Interviewer: The target is a bacterial glutaredoxin family protein, with this sequence: MAEVIVYSADWCGDCVRAKNFLREHNIPFEERNIMMDAKLAEEVVQYNIEAGLGPKRRIPIILHQGNILSEPSNDELAEEFGIRL

The starting design is a minibinder, with this sequence: NKLFFFLLFSPKYQEFIKEIMKILIEILKNKDSGKYSEEDPEFLKDLLEAEKEIKKVAKKKGYTDDDVNDAQIDAGAGFGSTKAMIEFFEEVLA

Modelled complex:
């Protein structure tokens, strides 16, 4: 099982920024690209509900150690992964 | 088929989705063809500029930020590949 899961789409600039941040810091992740399967977009809605944002289709969603990060900034990613910027 | 299904389930956004894809399609084609990789800083730069343009169009039409997000998901989700999405919208925009 991957320790980090990223829900993304190819057209999503915030998704590309977040994935590139993880890559730059050598954090491996499994990508779940919502373009591949509409059920993945439904999962995004459920994770946004669970994160307290309501039934929004906001991406990226990043899952790590039971935490749900919805549309995290690079600063929020750095905090989650213990990275000092 | 997919055009009819798409239009049936998102009538609110039909013309807006076309405008979104007019802004994105060449960027997506360049990525799909391998002209830039996902890690290329120019790809991210182009996507972020496109997002600004999309929000500008949305503001003129009275769409909220949530509407923009919903429309982009509707436009892009479930095609099975970037290539399939590009081919679909090339027909729609022709």
């Amino acid at each position: 099982m991957a320790e980090v899961i990223v829900y993304s789409a190819d057209w999503c600039g915030d998704c590309v920024r977040a994935k590139n941040f993880l890559r730059e810091h050598n954090i491996p992740f499994e990508e779940r690209n919502i373009m591949m399967d509409a059920k993945l977009a439904e999962e995004v809605v459920q994770y946004n509900i669970e994160a307290g944002l309501g039934p929004k289709r906001r991406i990226p969603i990043i899952l790590h150690q039971g935490n749900i990060l919805s549309e995290p900034s690079n600063d929020e990613l750095a905090e989650e992964f213990g990275i000092r910027l | 088929n997919k055009l009819f299904f798409f239009l049936l389930f998102s009538p609110k956004y039909q013309e807006f989705i076309k405008e979104i894809m007019k802004i994105l399609i060449e960027i997506l084609k360049n990525k799909d063809s391998g002209k830039y990789s996902e890690e290329d800083p120019e790809f991210l730069k182009d996507l972020l500029e496109a997002e600004k343009e999309i929000k500008k169009v949305a503001k003129k039409k009275g769409y909220t930020d949530d509407d923009v997000n919903d429309a982009q998901i509707d436009a892009g989700a479930g095609f099975g590949s970037t290539k399939a999405m590009i081919e679909f919208f090339e027909e729609v925009l022709a």

How does it sit?

Designer: The binder's third helix lays Phe43, Leu44, Leu47 and Leu48 over the target surface around Trp11, Gly13 and Val16. Its fourth helix offers aspartates to target Lys56, Arg57 and Arg58, and the following loop makes backbone hydrogen bonds with target Ile34 and Met35. Binder Glu38 reaches target Lys19 and Arg23. Every structure and outcome here is a model's prediction, untested by experiment.

Interviewer: Take serine in place of Leu44, with threonine in place of Gln72. The binder's leucine covers target Gly13, Val16 and Arg17, and its glutamine lies against target Trp11.

Designer: This mutant is less likely to bind than the starting design, by the model. Thr72 still meets the tryptophan, but Ser44 only grazes the valine. Lost hydrophobic cover is a plausible cause, though either mutation could contribute.

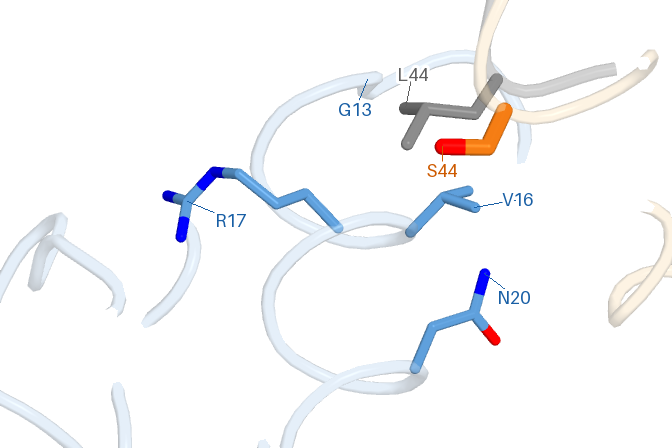
Serine in place of Leu44 near target Gly13, Val16, Arg17 and Asn20, with the old side chain gray, the new one orange and target residues blue. Each close-up shows one of several predicted models, with close polar atoms joined by dashes; the text follows the consensus of the predictions, so the two can differ.

Interviewer: What about aspartate in place of Glu38? The glutamate touches target Val16 and forms salt bridges with Lys19 and Arg23, while sitting near the target's acidic Asp10 and Glu31.

Designer: That is predicted to weaken binding. Asp38 has no lasting contact with the target. It keeps the charge but is a carbon shorter, so it probably cannot reach those partners.

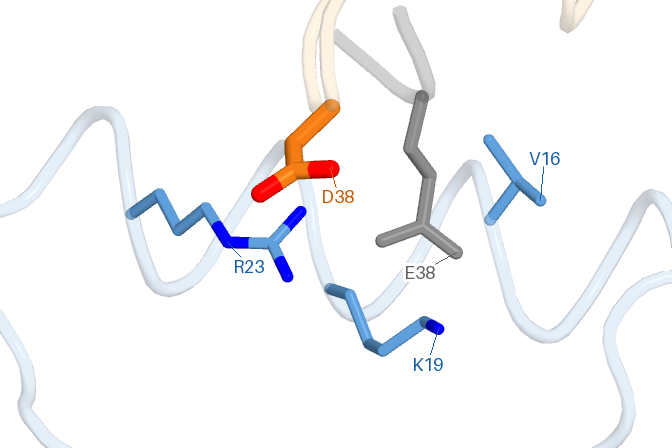
Aspartate in place of Glu38, with target Val16, Lys19 and Arg23.

Interviewer: And asparagine in place of Leu24, a second-helix residue that just brushes target Trp11?

Designer: It is predicted to be helpful, and this mutant becomes the running best. Asn24 also just brushes the tryptophan. Elsewhere, binder Leu28 gains contact with target Asp10 and some like-charge encounters disappear, but so does binder Lys31's salt bridge to Asp10. The contacts offer no clear explanation.

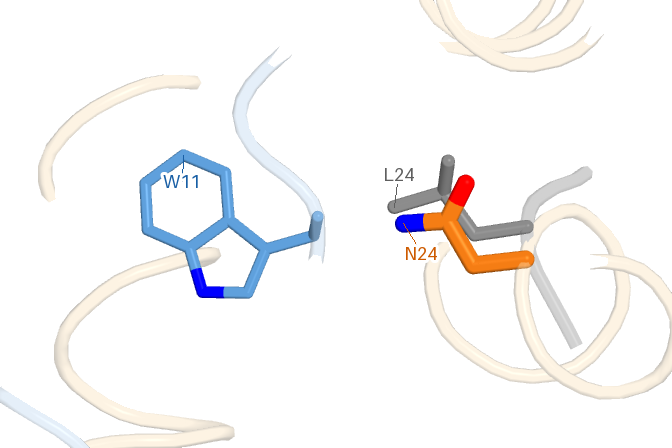
Asparagine in place of Leu24, with target Trp11.

Interviewer: With Asn24 carried forward, what does leucine in place of Glu39 do? That loop glutamate rests against target Arg23.

Designer: By the model, the mutant is far less likely to bind than the running best. Leu39 leaves the arginine and only skims target Asn20. An acid probably suits this exposed, positively charged spot better than a hydrocarbon does.

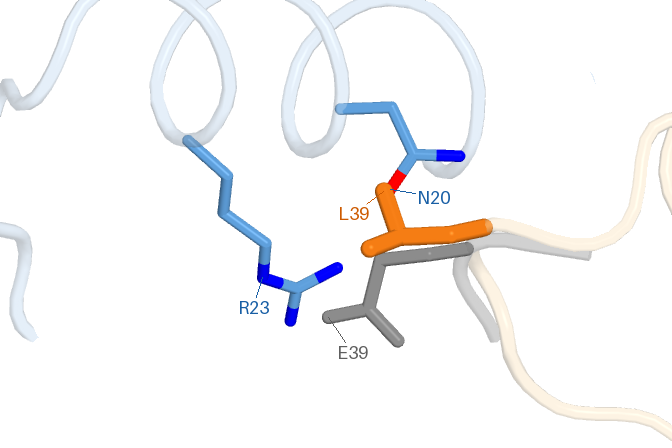
Leucine in place of Glu39, with target Asn20 and Arg23.

Interviewer: Consider aspartate in place of Leu28 and tryptophan in place of Phe79. The leucine contacts target Asp10 and Trp11, and the phenylalanine lightly touches target Met35.

Designer: The pair is predicted to be harmful. Trp79 makes a backbone hydrogen bond with the methionine, but Asp28 loses hold of the target. Trading hydrophobic contact for a negative charge near another aspartate may be the cost, though the two mutations aren't separated.

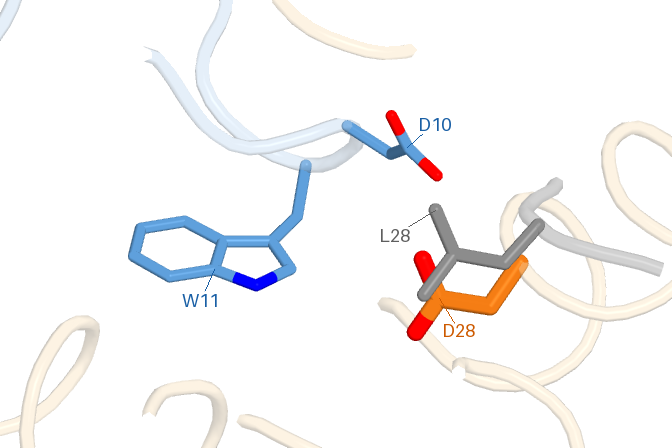
Aspartate in place of Leu28, with target Asp10 and Trp11.

Interviewer: What of serine in place of Leu47, plus tyrosine in place of Gly78? Leu47 spans target Trp11, Gly13 and Val16, while the glycine now only grazes target Met35.

Designer: Together they are predicted to weaken binding greatly. Ser47 retains only faint contact with Gly13 and Val16. Tyr78 bonds to Met35 through its backbone and reaches target Asp37 and Ala38. Those gains may not repay the lost hydrophobic packing, or the loop may need glycine's flexibility.

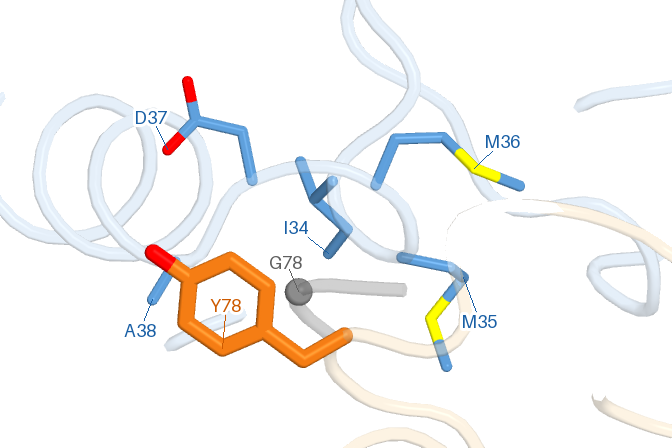
Tyrosine in place of Gly78, with target Ile34, Met35, Met36, Asp37 and Ala38.

Interviewer: Suppose we have lysine in place of Phe43, whose ring sits against target Val16.

Designer: That is predicted to be very harmful. Lys43 hardly meets the valine, and binder Glu38 slips off it too. A charged side chain is probably a poor cover for this nonpolar spot.

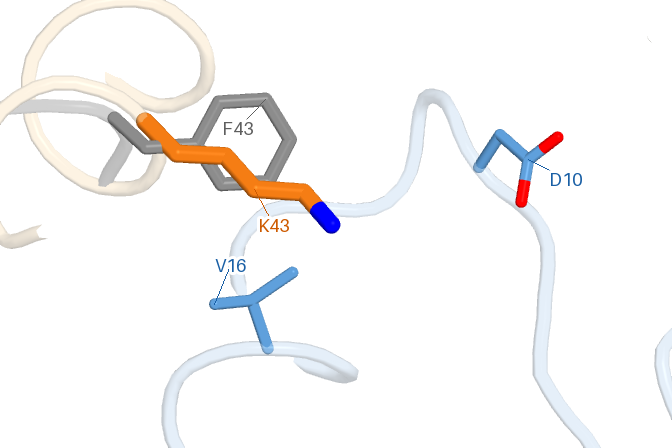
Lysine in place of Phe43, with target Asp10 and Val16.

Interviewer: How about glutamate in place of Asp66, which forms salt bridges with target Lys56 and Arg58?

Designer: The mutation is predicted to be harmless, with no real gain, so the running best stays. Glu66 keeps the bridge to Arg58 and drops the one to Lys56. Either acid seems to serve here.

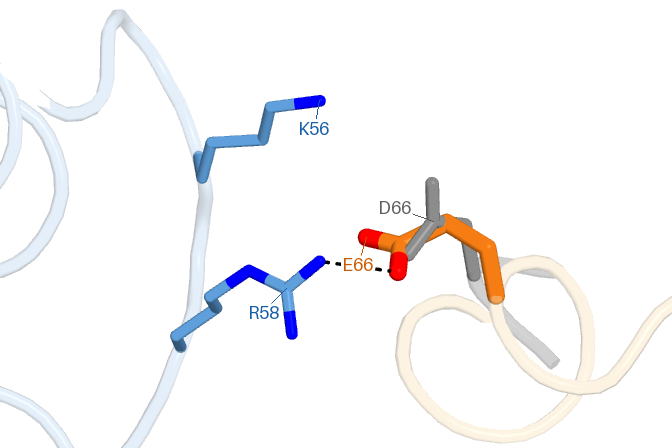
Glutamate in place of Asp66, with target Lys56 and Arg58.

Interviewer: And glutamine in place of Asp74, a salt-bridge partner of target Arg57?

Designer: The model makes this mutant less likely to bind. Neutral Gln74 scarcely reaches the arginine, and binder Asn69 and Asp70 lose their backbone-mediated hydrogen bonds with it. The charge probably helps hold this stretch of helix against the target.

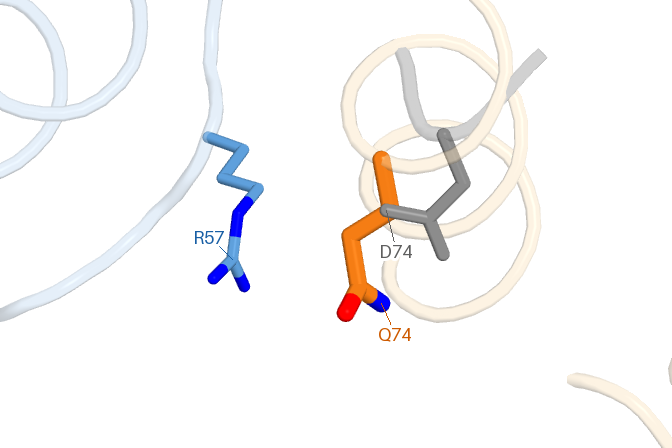
Glutamine in place of Asp74, with target Arg57.

Interviewer: Take tyrosine in place of Glu38, with leucine in place of Phe79. In the running best, Glu38 bridges to target Lys19 and Arg23, touches Val16 and has a backbone hydrogen bond with Asn20. Phe79 brushes target Met35.

Designer: Binding is predicted to weaken sharply. Tyr38 lies against Arg23 and hydrogen-bonds to it, but the salt bridges are gone. Leu79 makes a backbone bond to Met35. Losing the acid, the phenylalanine ring or both could be responsible.

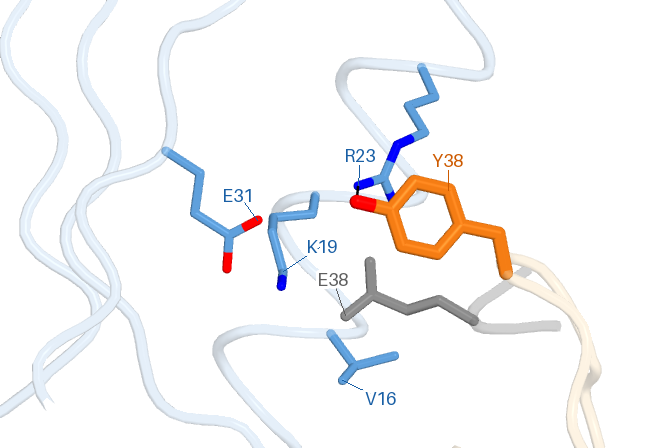
Tyrosine in place of Glu38, with target Val16, Lys19, Arg23 and Glu31.

Interviewer: What about glutamine in place of Glu38 and aspartate in place of Glu39? Both glutamates contact target Arg23.

Designer: Predicted binding is about unchanged, and the running best stands. Gln38 makes no stable target contact, while Asp39 both touches Arg23 and forms a salt bridge with it. That may compensate, and it suggests Glu38 is replaceable in the right setting.

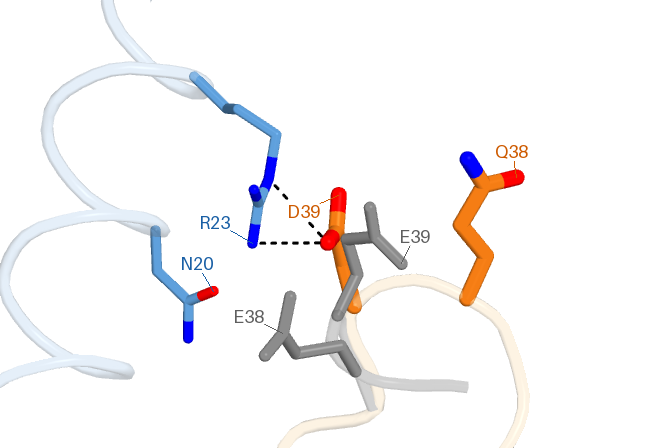
Glutamine in place of Glu38 and aspartate in place of Glu39, with target Asn20 and Arg23 and the old binder laid onto the new pose.

Interviewer: Now leucine in place of Phe43 and asparagine in place of Leu44. Both original residues touch target Val16, and Leu44 also covers Gly13 and Arg17.

Designer: This mutant is less likely to bind, by the model. Leu43 keeps the valine contact, and Asn44 meets Val16 and Arg17 but leaves Gly13. As with serine, a polar residue at 44 may fit poorly, although the smaller side chain at 43 could also matter.

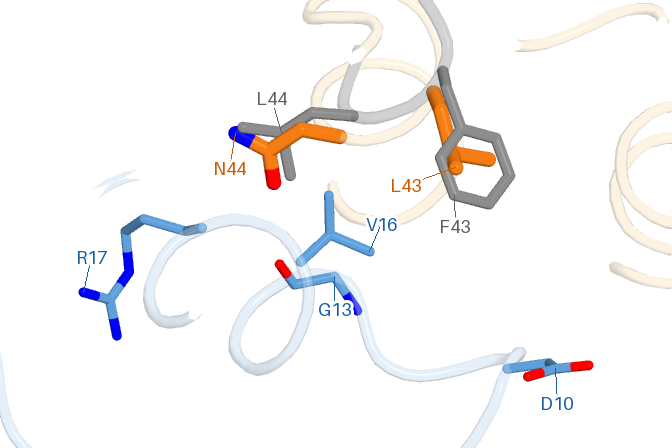
Asparagine in place of Leu44 and leucine in place of Phe43, with target Asp10, Gly13, Val16 and Arg17.

Interviewer: What happens with arginine in place of Glu38 and aspartate in place of Glu39, again the acids beside target Arg23?

Designer: The combination is predicted to be harmful. Asp39 bridges to Arg23 and touches target Asn20, but Arg38 brings its own positive charge against Arg23. Since Asp39 is tolerated alongside Gln38, repulsion from Arg38 is the likely problem.

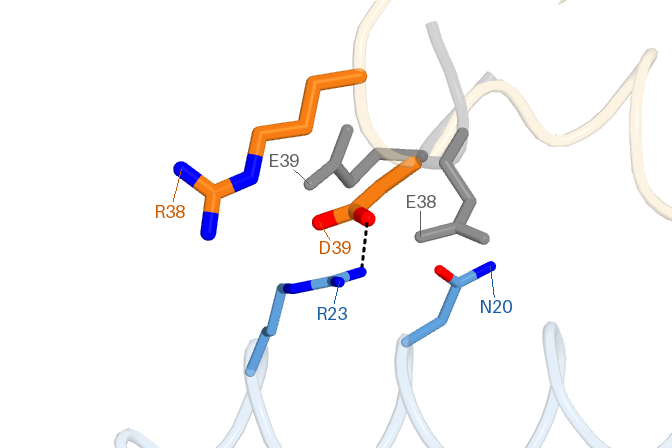
Arginine in place of Glu38 and aspartate in place of Glu39, with target Asn20 and Arg23 and the old binder laid onto the new pose.

Interviewer: And lysine in place of Glu38, the partner of target Lys19 and Arg23, together with leucine in place of Phe79, by target Met35?

Designer: By the model, binding becomes much less likely. Lys38 settles on no target residue, and Leu79 again bonds to the Met35 backbone. Lysine probably suits this basic patch badly, but Leu79 also appears in the Tyr38 mutant and may share the blame.

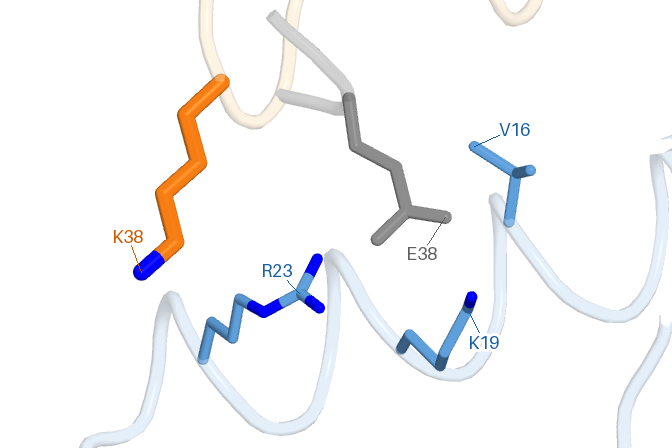
Lysine in place of Glu38, with target Val16, Lys19 and Arg23.

Interviewer: Consider histidine in place of Gln72 and valine in place of Met85. The glutamine lies against target Trp11, and the methionine against target Met35.

Designer: These are predicted to strengthen binding, giving a new running best. Both positions keep their partners. Binder Lys31 regains its salt bridge to target Asp10, and binder Ala77 meets target Ile34 as binder Ile73 leaves it. A histidine ring may fit well against tryptophan, but neither mutation can be credited alone.

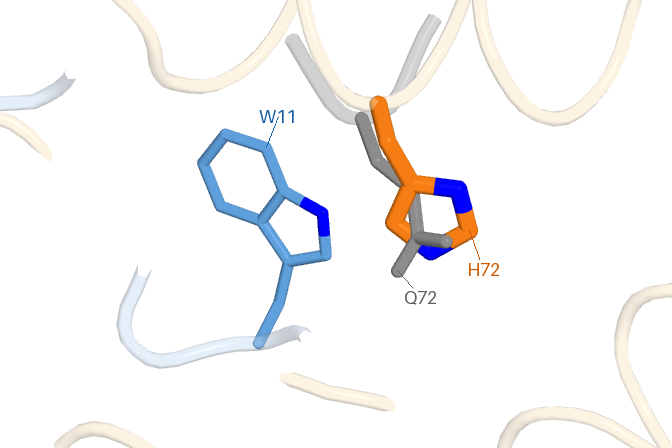
Histidine in place of Gln72, with target Trp11.

Interviewer: Keeping those, what about leucine in place of Lys61 and methionine in place of Ile73? Lys61 has no regular target contact, while Ile73 touches target Trp11 and Arg57.

Designer: The pair is predicted to be helpful and joins the running best. Leu61 stays clear of the target. Met73 exchanges Trp11 for target Ile34 while keeping Arg57, which binder Asn69 now also touches. Flexible methionine may fit this space better, though Leu61 could act through the binder's own fold.

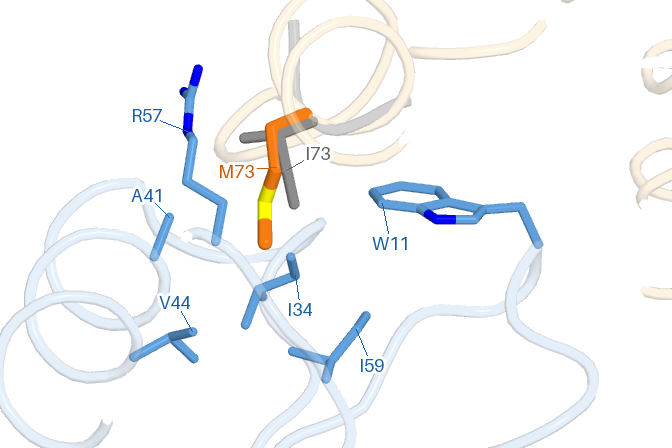
Methionine in place of Ile73, with target Trp11, Ile34, Ala41, Val44, Arg57 and Ile59.

Interviewer: Which design is best overall?

Designer: The one carrying Asn24, Leu61, His72, Met73 and Val85. Its modelled interface is confident, and it is predicted to be far more likely to bind than the starting design. Its sequence is: NKLFFFLLFSPKYQEFIKEIMKINIEILKNKDSGKYSEEDPEFLKDLLEAEKEIKKVAKKLGYTDDDVNDAHMDAGAGFGSTKAVIEFFEEVLA

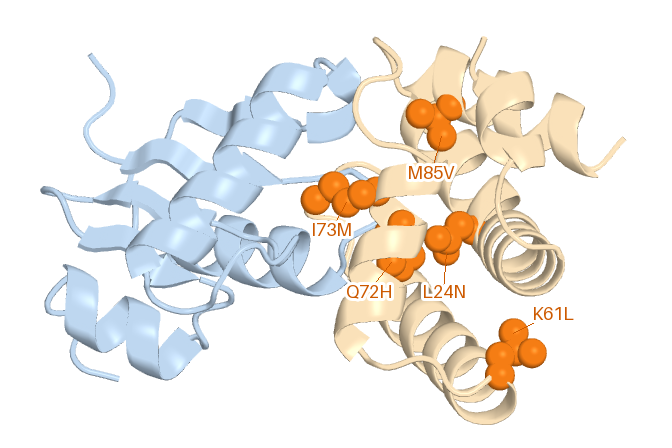
The whole final complex, with the target pale blue, the binder pale orange and side chains that differ from the start as orange spheres.

Interviewer: So what does this target want from a binder?

Designer: The predictions favor hydrophobic side chains at binder positions 43, 44 and 47, covering the patch formed by target Trp11, Gly13 and Val16, with Leu28 retained near target Asp10. They favor acids facing the target's basic patches: Asp74 at Arg57, either acid at 66 near Arg58, and acidic character in the 38–39 loop near Lys19 and Arg23.

Binder His72 against target Trp11, Met73 against Ile34 and Val85 against Met35 are favored as parts of paired mutations, and Asn24 is favored for unclear reasons. The loop at binder 78–80 holds target Ile34 and Met35 through its backbone, and every mutant altering Gly78 or Phe79 fares worse, though always alongside another mutation.

The predictions argue against polar or charged residues over the hydrophobic patch, removing the charge at 74, leucine at 39, and either a shorter acid or a positive charge at 38.